# A Minibinder Against a Streptosporangiaceae Plasmid Activator

A tyrosine stood on a strand of the target, the plasmid replication, integration and excision activator from Streptosporangiaceae, beside a loop rich in nonpolar side chains. A 63-residue minibinder lay across both, using its second and third helices and the loop between them. All structures and outcomes described here were computed, not measured.

Target sequence: MALQGPIPVTFAMVFPHGCYVVGEVEPVKDFDASAGGRFVQARDKQTGELVWQVAVMDGDPTLKPAQKTVAVKILAPVQPVPPAPMPGLPFTPVEFDGLTVTPYVNAAGRLAYSIKVREMHAPRTTAPTTQTASKAPAGKDAA

Starting binder sequence: RNKRHLRKLKRMLKRKGLSKKQQKKFSSLFETQLKNYPGLTDIQVESMANIFTDYAYEESVAQ

Backbone model:
């Protein structure tokens, strides 16, 4: 039995320090089908879903600047929308669900991994802390 | 917890030699991000503090 296709992994296995969107979500070009200048978006061969890509900055502080940015492919029928960045900052914390890695040999002849995800969202923990004493009321503070 | 991280960030910004105006700016931005994302782990918050400090320094030397 040969190891096939995407290998399921967790967010924490890939990004133990978290990660940050640093660009826009772009459609991935189908290079063969886009010959002649017409843009044709790639589809994942395993699922048939449209392929999107976003640049993410890895939160690992030991990485050099050239190593911090990785491309993450998102498999979705419509363009994913990242959480809105805070004004004044070009990056936003995100998390991913449904992660897989697919090993391949890159142009330099080295083992590399393609990261594919099913969903991108704000860090998952929207747990309201209303049980915590002295916290301001959640959601409404109009007065 | 958040106060410890904010105090650590303020020391990091001061260590980089940023002006008091920049220290206040990025401390305020960092505190707002902590409130926006309360579920970040301590490791993730420390990573974010490093990223804020690096970005603030690069902004200061871009002029």
């Amino acid at each position: 039995m040969a190891l096939q296709g995407p290998i399921p992994v967790t967010f924490a296995m890939v990004f133990p320090h978290g990660c940050y969107v640093v660009g826009e979500v772009e459609p991935v070009k189908d290079f063969d089908a886009s010959a002649g200048g017409r843009f044709v978006q790639a589809r994942d061969k395993q699922t048939g879903e449209l392929v999107w890509q976003v640049a993410v900055m890895d939160g690992d502080p030991t990485l050099k600047p050239a190593q911090k940015t990785v491309a993450v492919k998102i498999l979705a029928p419509v363009q994913p929308v990242p959480p809105a960045p805070m004004p004044g900052l070009p990056f936003t914390p995100v998390e991913f669900d449904g992660l897989t890695v697919t090993p391949y040999v890159n142009a330099a002849g080295r083992l590399a991994y393609s990261i594919k995800v099913r969903e991108m969202h704000a860090p998952r923990t929207t747990a309201p802390t209303t049980q915590t004493a002295s916290k301001a009321p959640a959601g409404k503070d109009a007065a | 917890r958040n106060k410890r991280h904010l105090r650590k960030l303020k020391r990091m910004l001061k260590r980089k030699g940023l002006s008091k105006k920049q220290q206040k700016k990025f401390s305020s931005l960092f505190e707002t991000q902590l409130k926006n994302y309360p579920g970040l782990t301590d490791i993730q918050v420390e990573s974010m503090a490093n990223i804020f400090t690096d970005y603030a320094y690069e902004e200061s030397v871009a002029q």

Each mutant was built on the best design so far and compared with it.

## Helix 3 near the target's Gly18 and Tyr20

The Q44E mutant was predicted to bind worse. The binder's Gln44, on helix 3, had rested against target Gly18, whereas glutamate could not be placed reliably. Its negative charge may have been unwelcome near the target's Glu95.

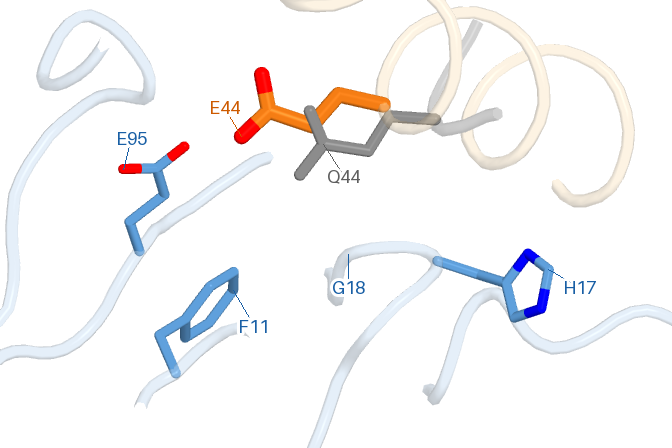
Q44E near target His17, Gly18 and Glu95, with the old side chain gray, the new one orange and target residues blue. Dashes in these pictures mark polar contacts in a single prediction; a bond that most other predictions lack is treated as absent in the text.

With M48E, binding was expected to decrease sharply. Met48, a turn farther along the helix, had packed against the target's Tyr20. The mutant gave no dependable pose, but a carboxylate was probably a poor substitute for a nonpolar chain against an aromatic ring.

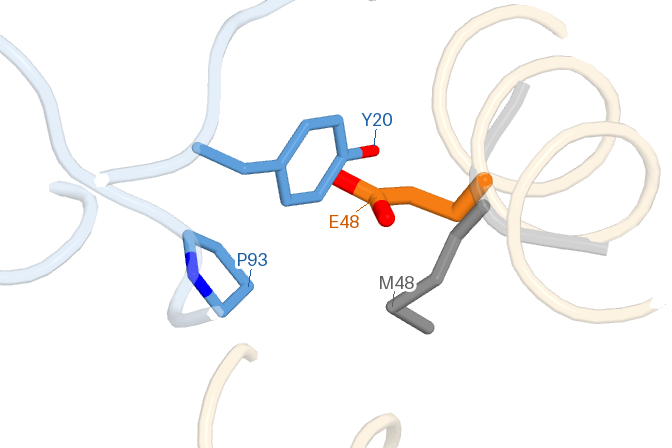
M48E laid onto the earlier design's pose, with target Tyr20 and Pro93.

The predicted affinity conferred by M48L trailed that of the starting design. Leucine's position relative to target Tyr20 was uncertain. Since this swap kept the side chain nonpolar, the loss suggested that methionine's reach or flexibility also mattered.

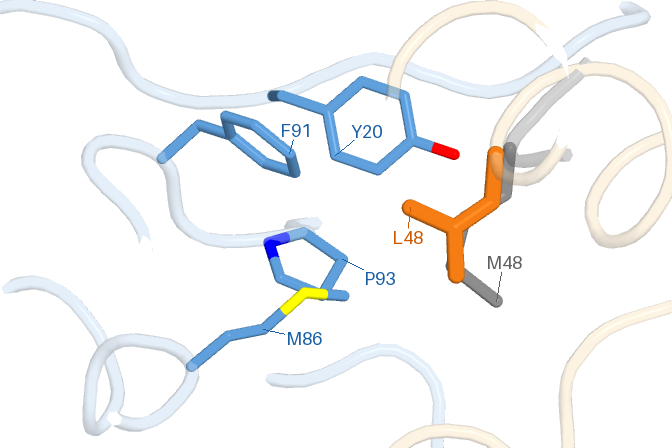
M48L among target Tyr20, Met86, Phe91 and Pro93.

## Around the target's Met86 and Gly59

Under T32M, the modelled interaction was essentially undisturbed, and the swap was not kept. Thr32, on binder helix 2, had touched target Met86. The longer methionine found no lasting partner, so that contact apparently contributed little.

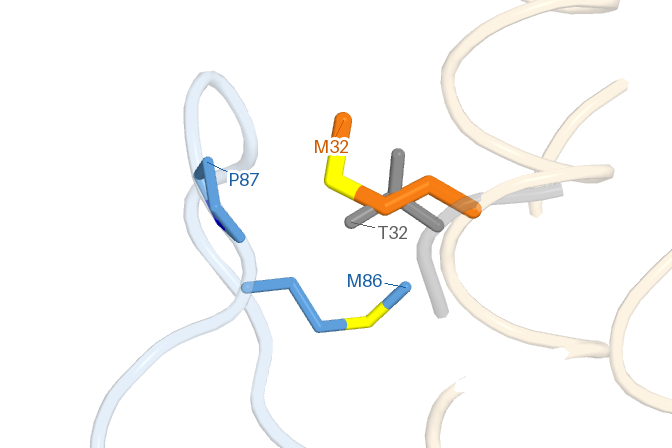
T32M beside target Met86 and Pro87.

The S47A mutant was computed to bind less well. Ser47, on binder helix 3, had sat against target Gly59 and hydrogen-bonded to its backbone. Alanine left a methyl group without the hydroxyl, but with no trustworthy pose the cause of the loss remained open.

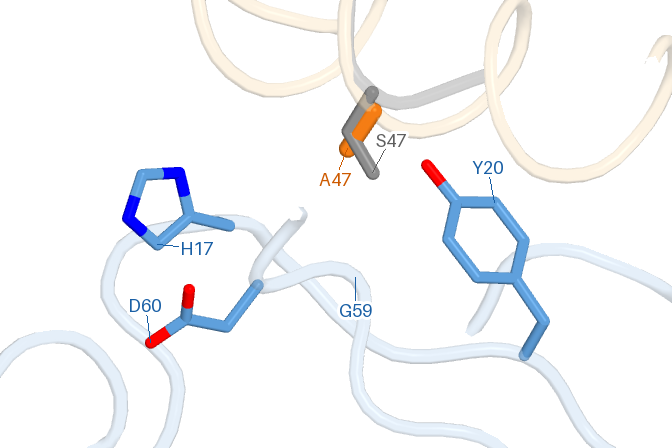
S47A with target His17, Tyr20, Gly59 and Asp60.

## The nonpolar surface around target Phe91

Once Y55K was introduced, binding was expected to fall. Tyr55, late in binder helix 3, had covered the target's Leu89, Pro90 and Phe91. Lysine could not be positioned with confidence, and its slender, charged chain presumably suited that loop less than a broad ring did.

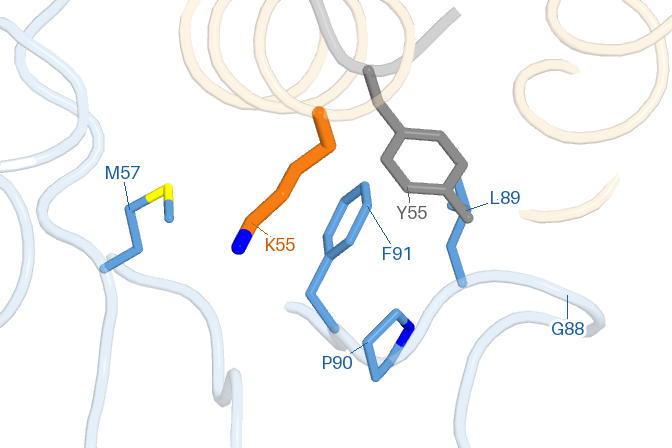
Y55K beside target Leu89, Pro90 and Phe91.

The modelled affinity of I51E fell short of the starting design's. The binder's Ile51 had nestled among target Tyr20, Met57 and Phe91. No clear arrangement emerged for glutamate, which would probably have had to shed water there without a compensating partner.

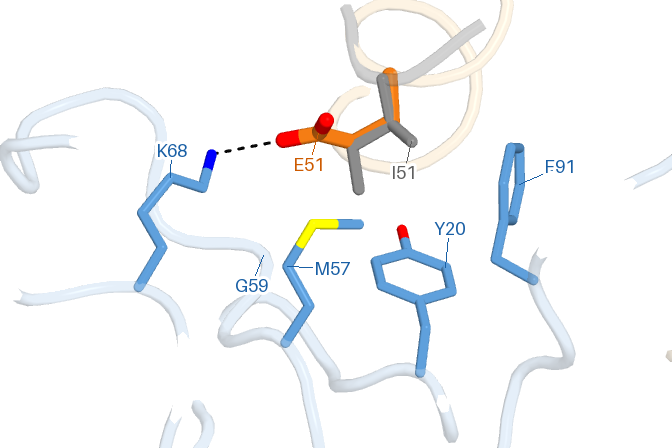
I51E among target Tyr20, Met57 and Phe91.

Due to Y55N, the predicted interaction was severely undermined. The tyrosine's packing on target Leu89, Pro90 and Phe91 gave way to an uncertain pose. Short, polar asparagine may have fared worse than lysine because it lacked even a hydrocarbon stem to lay along the loop.

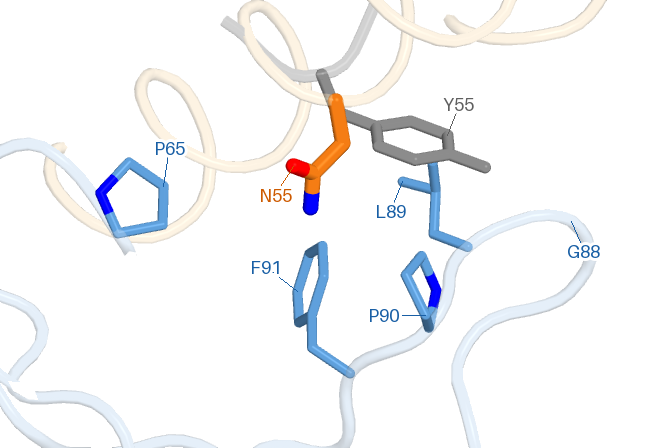
Y55N near target Gly88, Leu89, Pro90 and Phe91.

The Q33A mutant was predicted to bind better and became the best design so far. Gln33, on binder helix 2, had packed against target Met86 and Leu89, while alanine only grazed Met86. That methionine exchanged binder partners, losing Leu29 and Thr32 and gaining Tyr37 and Phe52. Tyr37 also formed a hydrogen bond to the backbone of target Ala84. Trimming a polar side chain may have let the binder's aromatic rings settle closer.

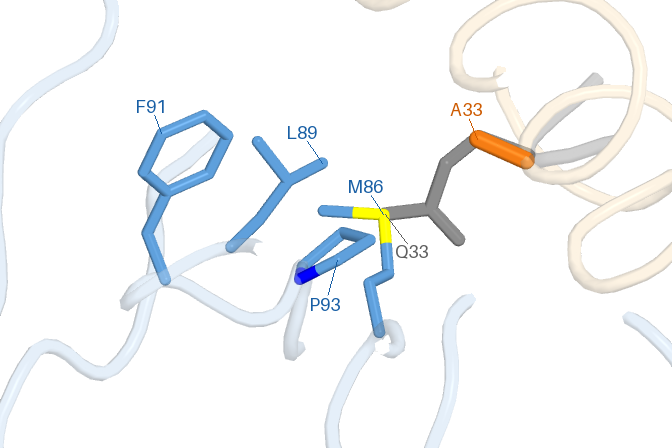
Q33A with target Met86, Leu89, Phe91 and Pro93.

## Along the contact face of helix 3

When Q44E was added to the Ala33 design, binding was expected to decrease. In this background the binder's Gln44 had both touched target Gly18 and hydrogen-bonded to Glu95. Glutamate's placement was unresolved, but replacing a hydrogen-bond donor with an acid plausibly set two negative charges against each other.

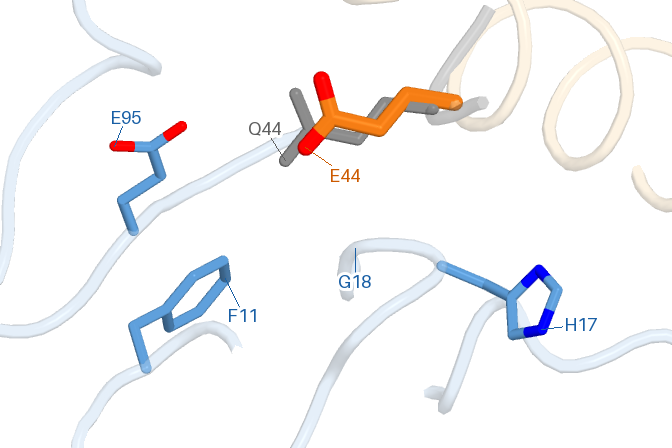
Q44E beside target Phe11, His17, Gly18 and Glu95.

The computed affinity conferred by M48V lagged far behind that of the best design so far. Binder Met48 had met target Tyr20 through packing and a hydrogen bond from its own backbone. Valine yielded no reliable pose; it was probably too short, and its beta-branched shape tends to suit helices poorly.

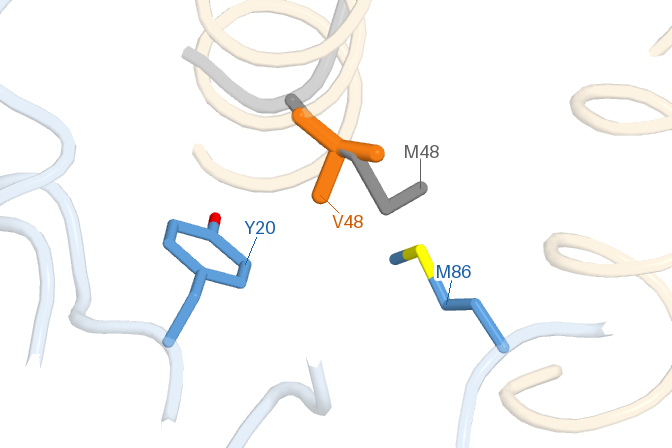
M48V near target Tyr20 and Met86.

F52E greatly weakened the modelled interaction. The binder's Phe52 had lain against target Met86, Leu89 and Phe91. Glutamate's contacts could not be established, although the result was consistent with the cost of pushing a charge into a nonpolar cluster.

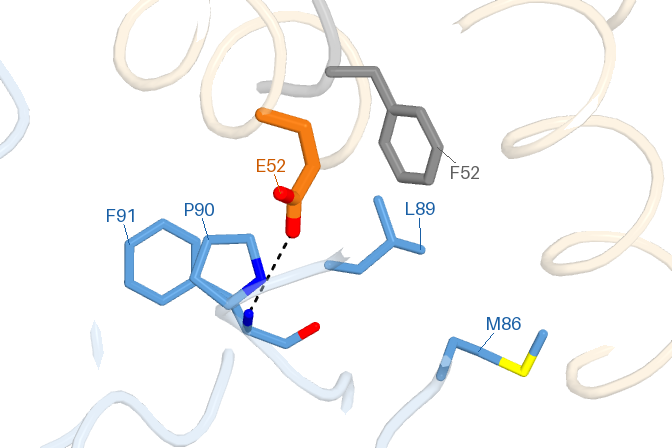
F52E among target Met86, Leu89, Pro90 and Phe91.

## The start of helix 3 and target His17

The I43P mutant was predicted to bind more weakly. Binder Ile43 had leaned on target His17, whereas proline held no consistent contact. The hydrogen bond from binder Tyr37 to the backbone of target Ala84 also disappeared. Lost packing, proline's constrained backbone, or both could have been responsible.

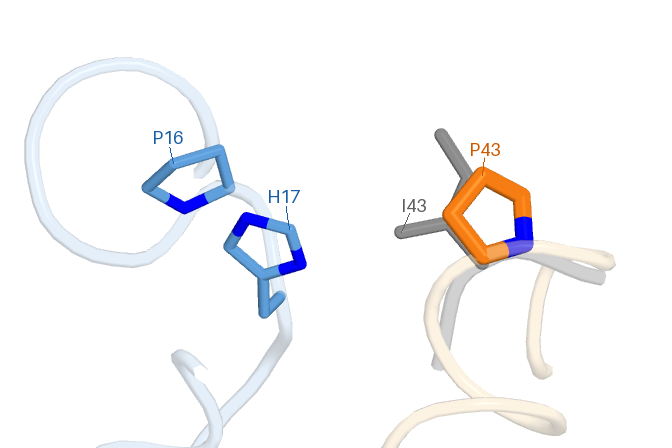
I43P beside target Pro16 and His17.

With Q44R, binding was expected to increase greatly, and the swap was carried forward alongside Q33A. Glutamine had touched target Gly18 and hydrogen-bonded to Glu95. Arginine packed along His17, Gly18 and Glu95 and formed a salt bridge with the last.

Elsewhere, binder Met48 moved from target Tyr20 to Met86, giving up its backbone hydrogen bond. Binder Leu29 reached target Gly88, and binder Tyr37 lost its bond to target Ala84. Charge pairing and broader packing apparently outweighed these losses.

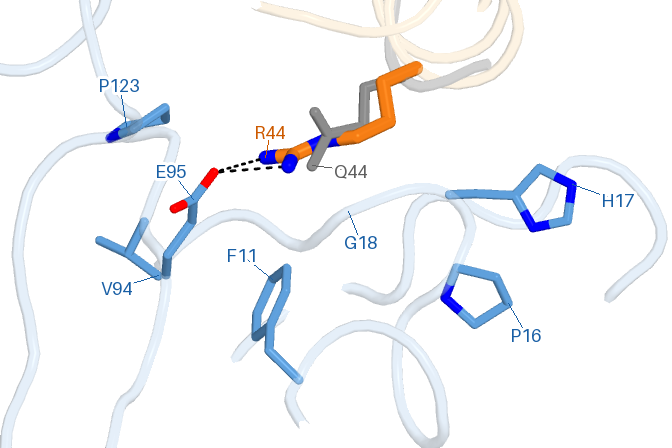
Q44R with target His17, Gly18 and Glu95.

The predicted affinity of R44L fell far below that of the new best design. Leucine had no well-defined placement and could not reproduce arginine's salt bridge to target Glu95. Together with the glutamate mutants, this suggested that the site favored a long hydrogen-bond donor, preferably a positive one.

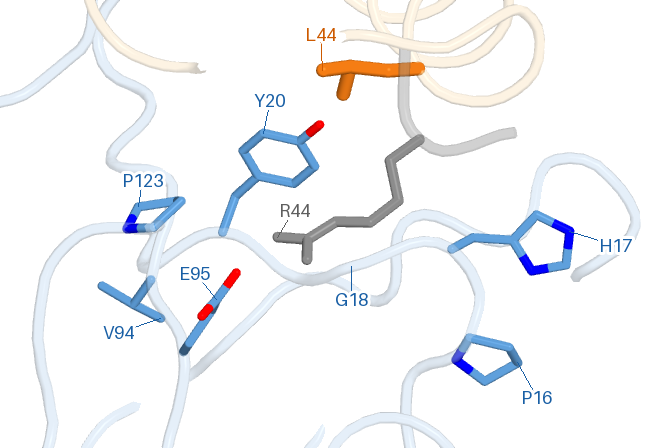
R44L laid onto the earlier design's pose, with target His17, Gly18 and Glu95.

## The middle of helix 3

F52I left the computed interaction about level, and phenylalanine was retained. In this background binder Phe52 had contacted target Met86 and Leu89. Isoleucine kept both, while binder Thr32 picked up target Pro87. Nonpolar bulk therefore seemed to matter more here than aromaticity.

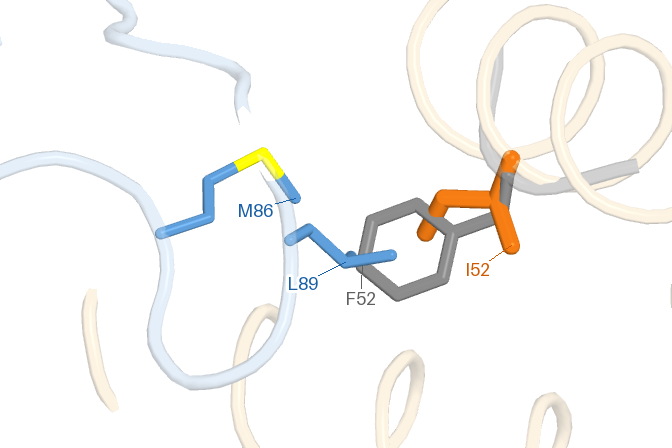
F52I beside target Met86 and Leu89.

The I51W mutant was predicted to bind far worse. Tryptophan kept isoleucine's contacts with target Tyr20 and Met57 but lost Phe91. Binder Leu29 and Met48 parted from target Leu89 and Met86, respectively, and the hydrogen bond from binder Ser47 shifted from the backbone of target His17 to its side chain. The large ring probably wedged the surfaces out of register.

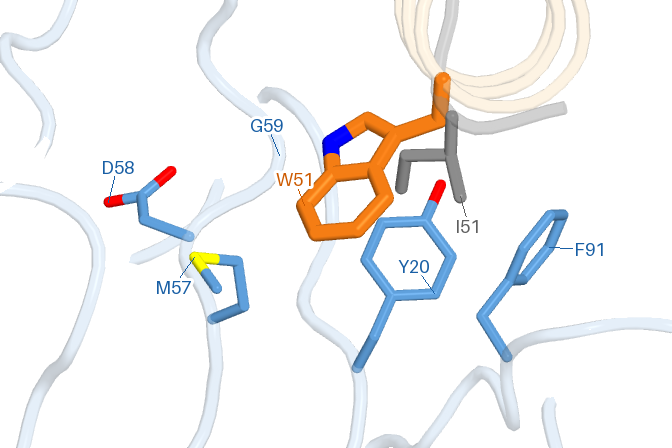
I51W among target Tyr20, Met57, Gly59 and Phe91.

Once S47G was made, binding was expected to rise, and the swap was kept. Serine had packed against target His17 and Gly59 and hydrogen-bonded to both backbones; glycine merely brushed those residues and Tyr20. Binder Asn50, however, now bonded to the Gly59 backbone and touched target Pro61, while binder Met48 returned from target Met86 to Tyr20. Binder Leu29 and Pro38 lost target Gly88 and Thr125, respectively. Removing the beta carbon may have allowed a close approach that alanine, tested in an earlier background, could not.

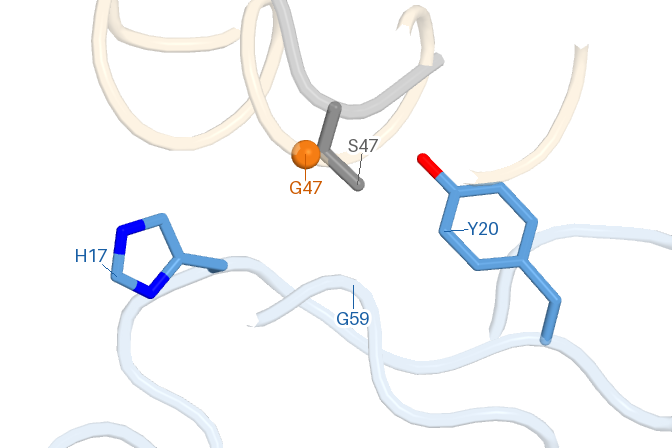
S47G with target His17, Tyr20 and Gly59.

## The interface as a whole

The best design overall was Q33A+Q44R+S47G, which was predicted to bind far better than the start and had a confidently modelled interface.

Final binder sequence: RNKRHLRKLKRMLKRKGLSKKQQKKFSSLFETALKNYPGLTDIRVEGMANIFTDYAYEESVAQ

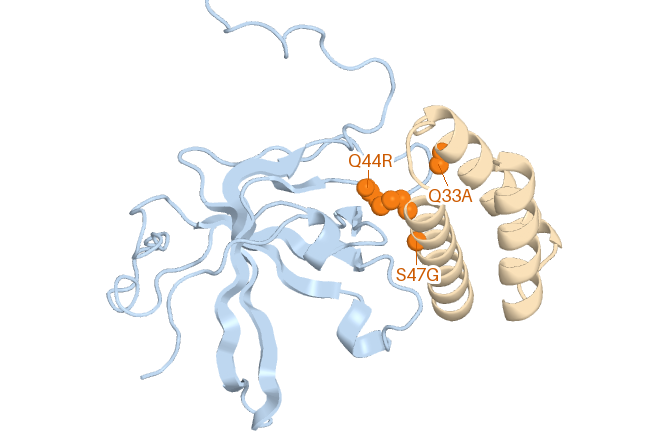
The final complex, with the target pale blue, the binder pale orange and the side chains that differ from the start as orange spheres.

The predictions favored an interface carried mainly by helix 3. Its nonpolar center called for flexible Met48 against target Tyr20, medium-sized Ile51 among target Tyr20, Met57 and Phe91, phenylalanine or isoleucine at position 52, and the ring of Tyr55 over target Leu89, Pro90 and Phe91. At the start of the helix, the favored residues were Ile43 against target His17 and positive Arg44 opposite target Glu95. Binder Tyr37 added packing and binder Asp54 paired with target Lys68, though neither was varied.

Small residues were preferred at two binder positions: alanine at 33 and glycine at 47. The predictions disfavored glutamate at 44, 48, 51 and 52, proline at 43, leucine at 44, alanine at 47, branched side chains at 48, tryptophan at 51, and lysine or asparagine at 55.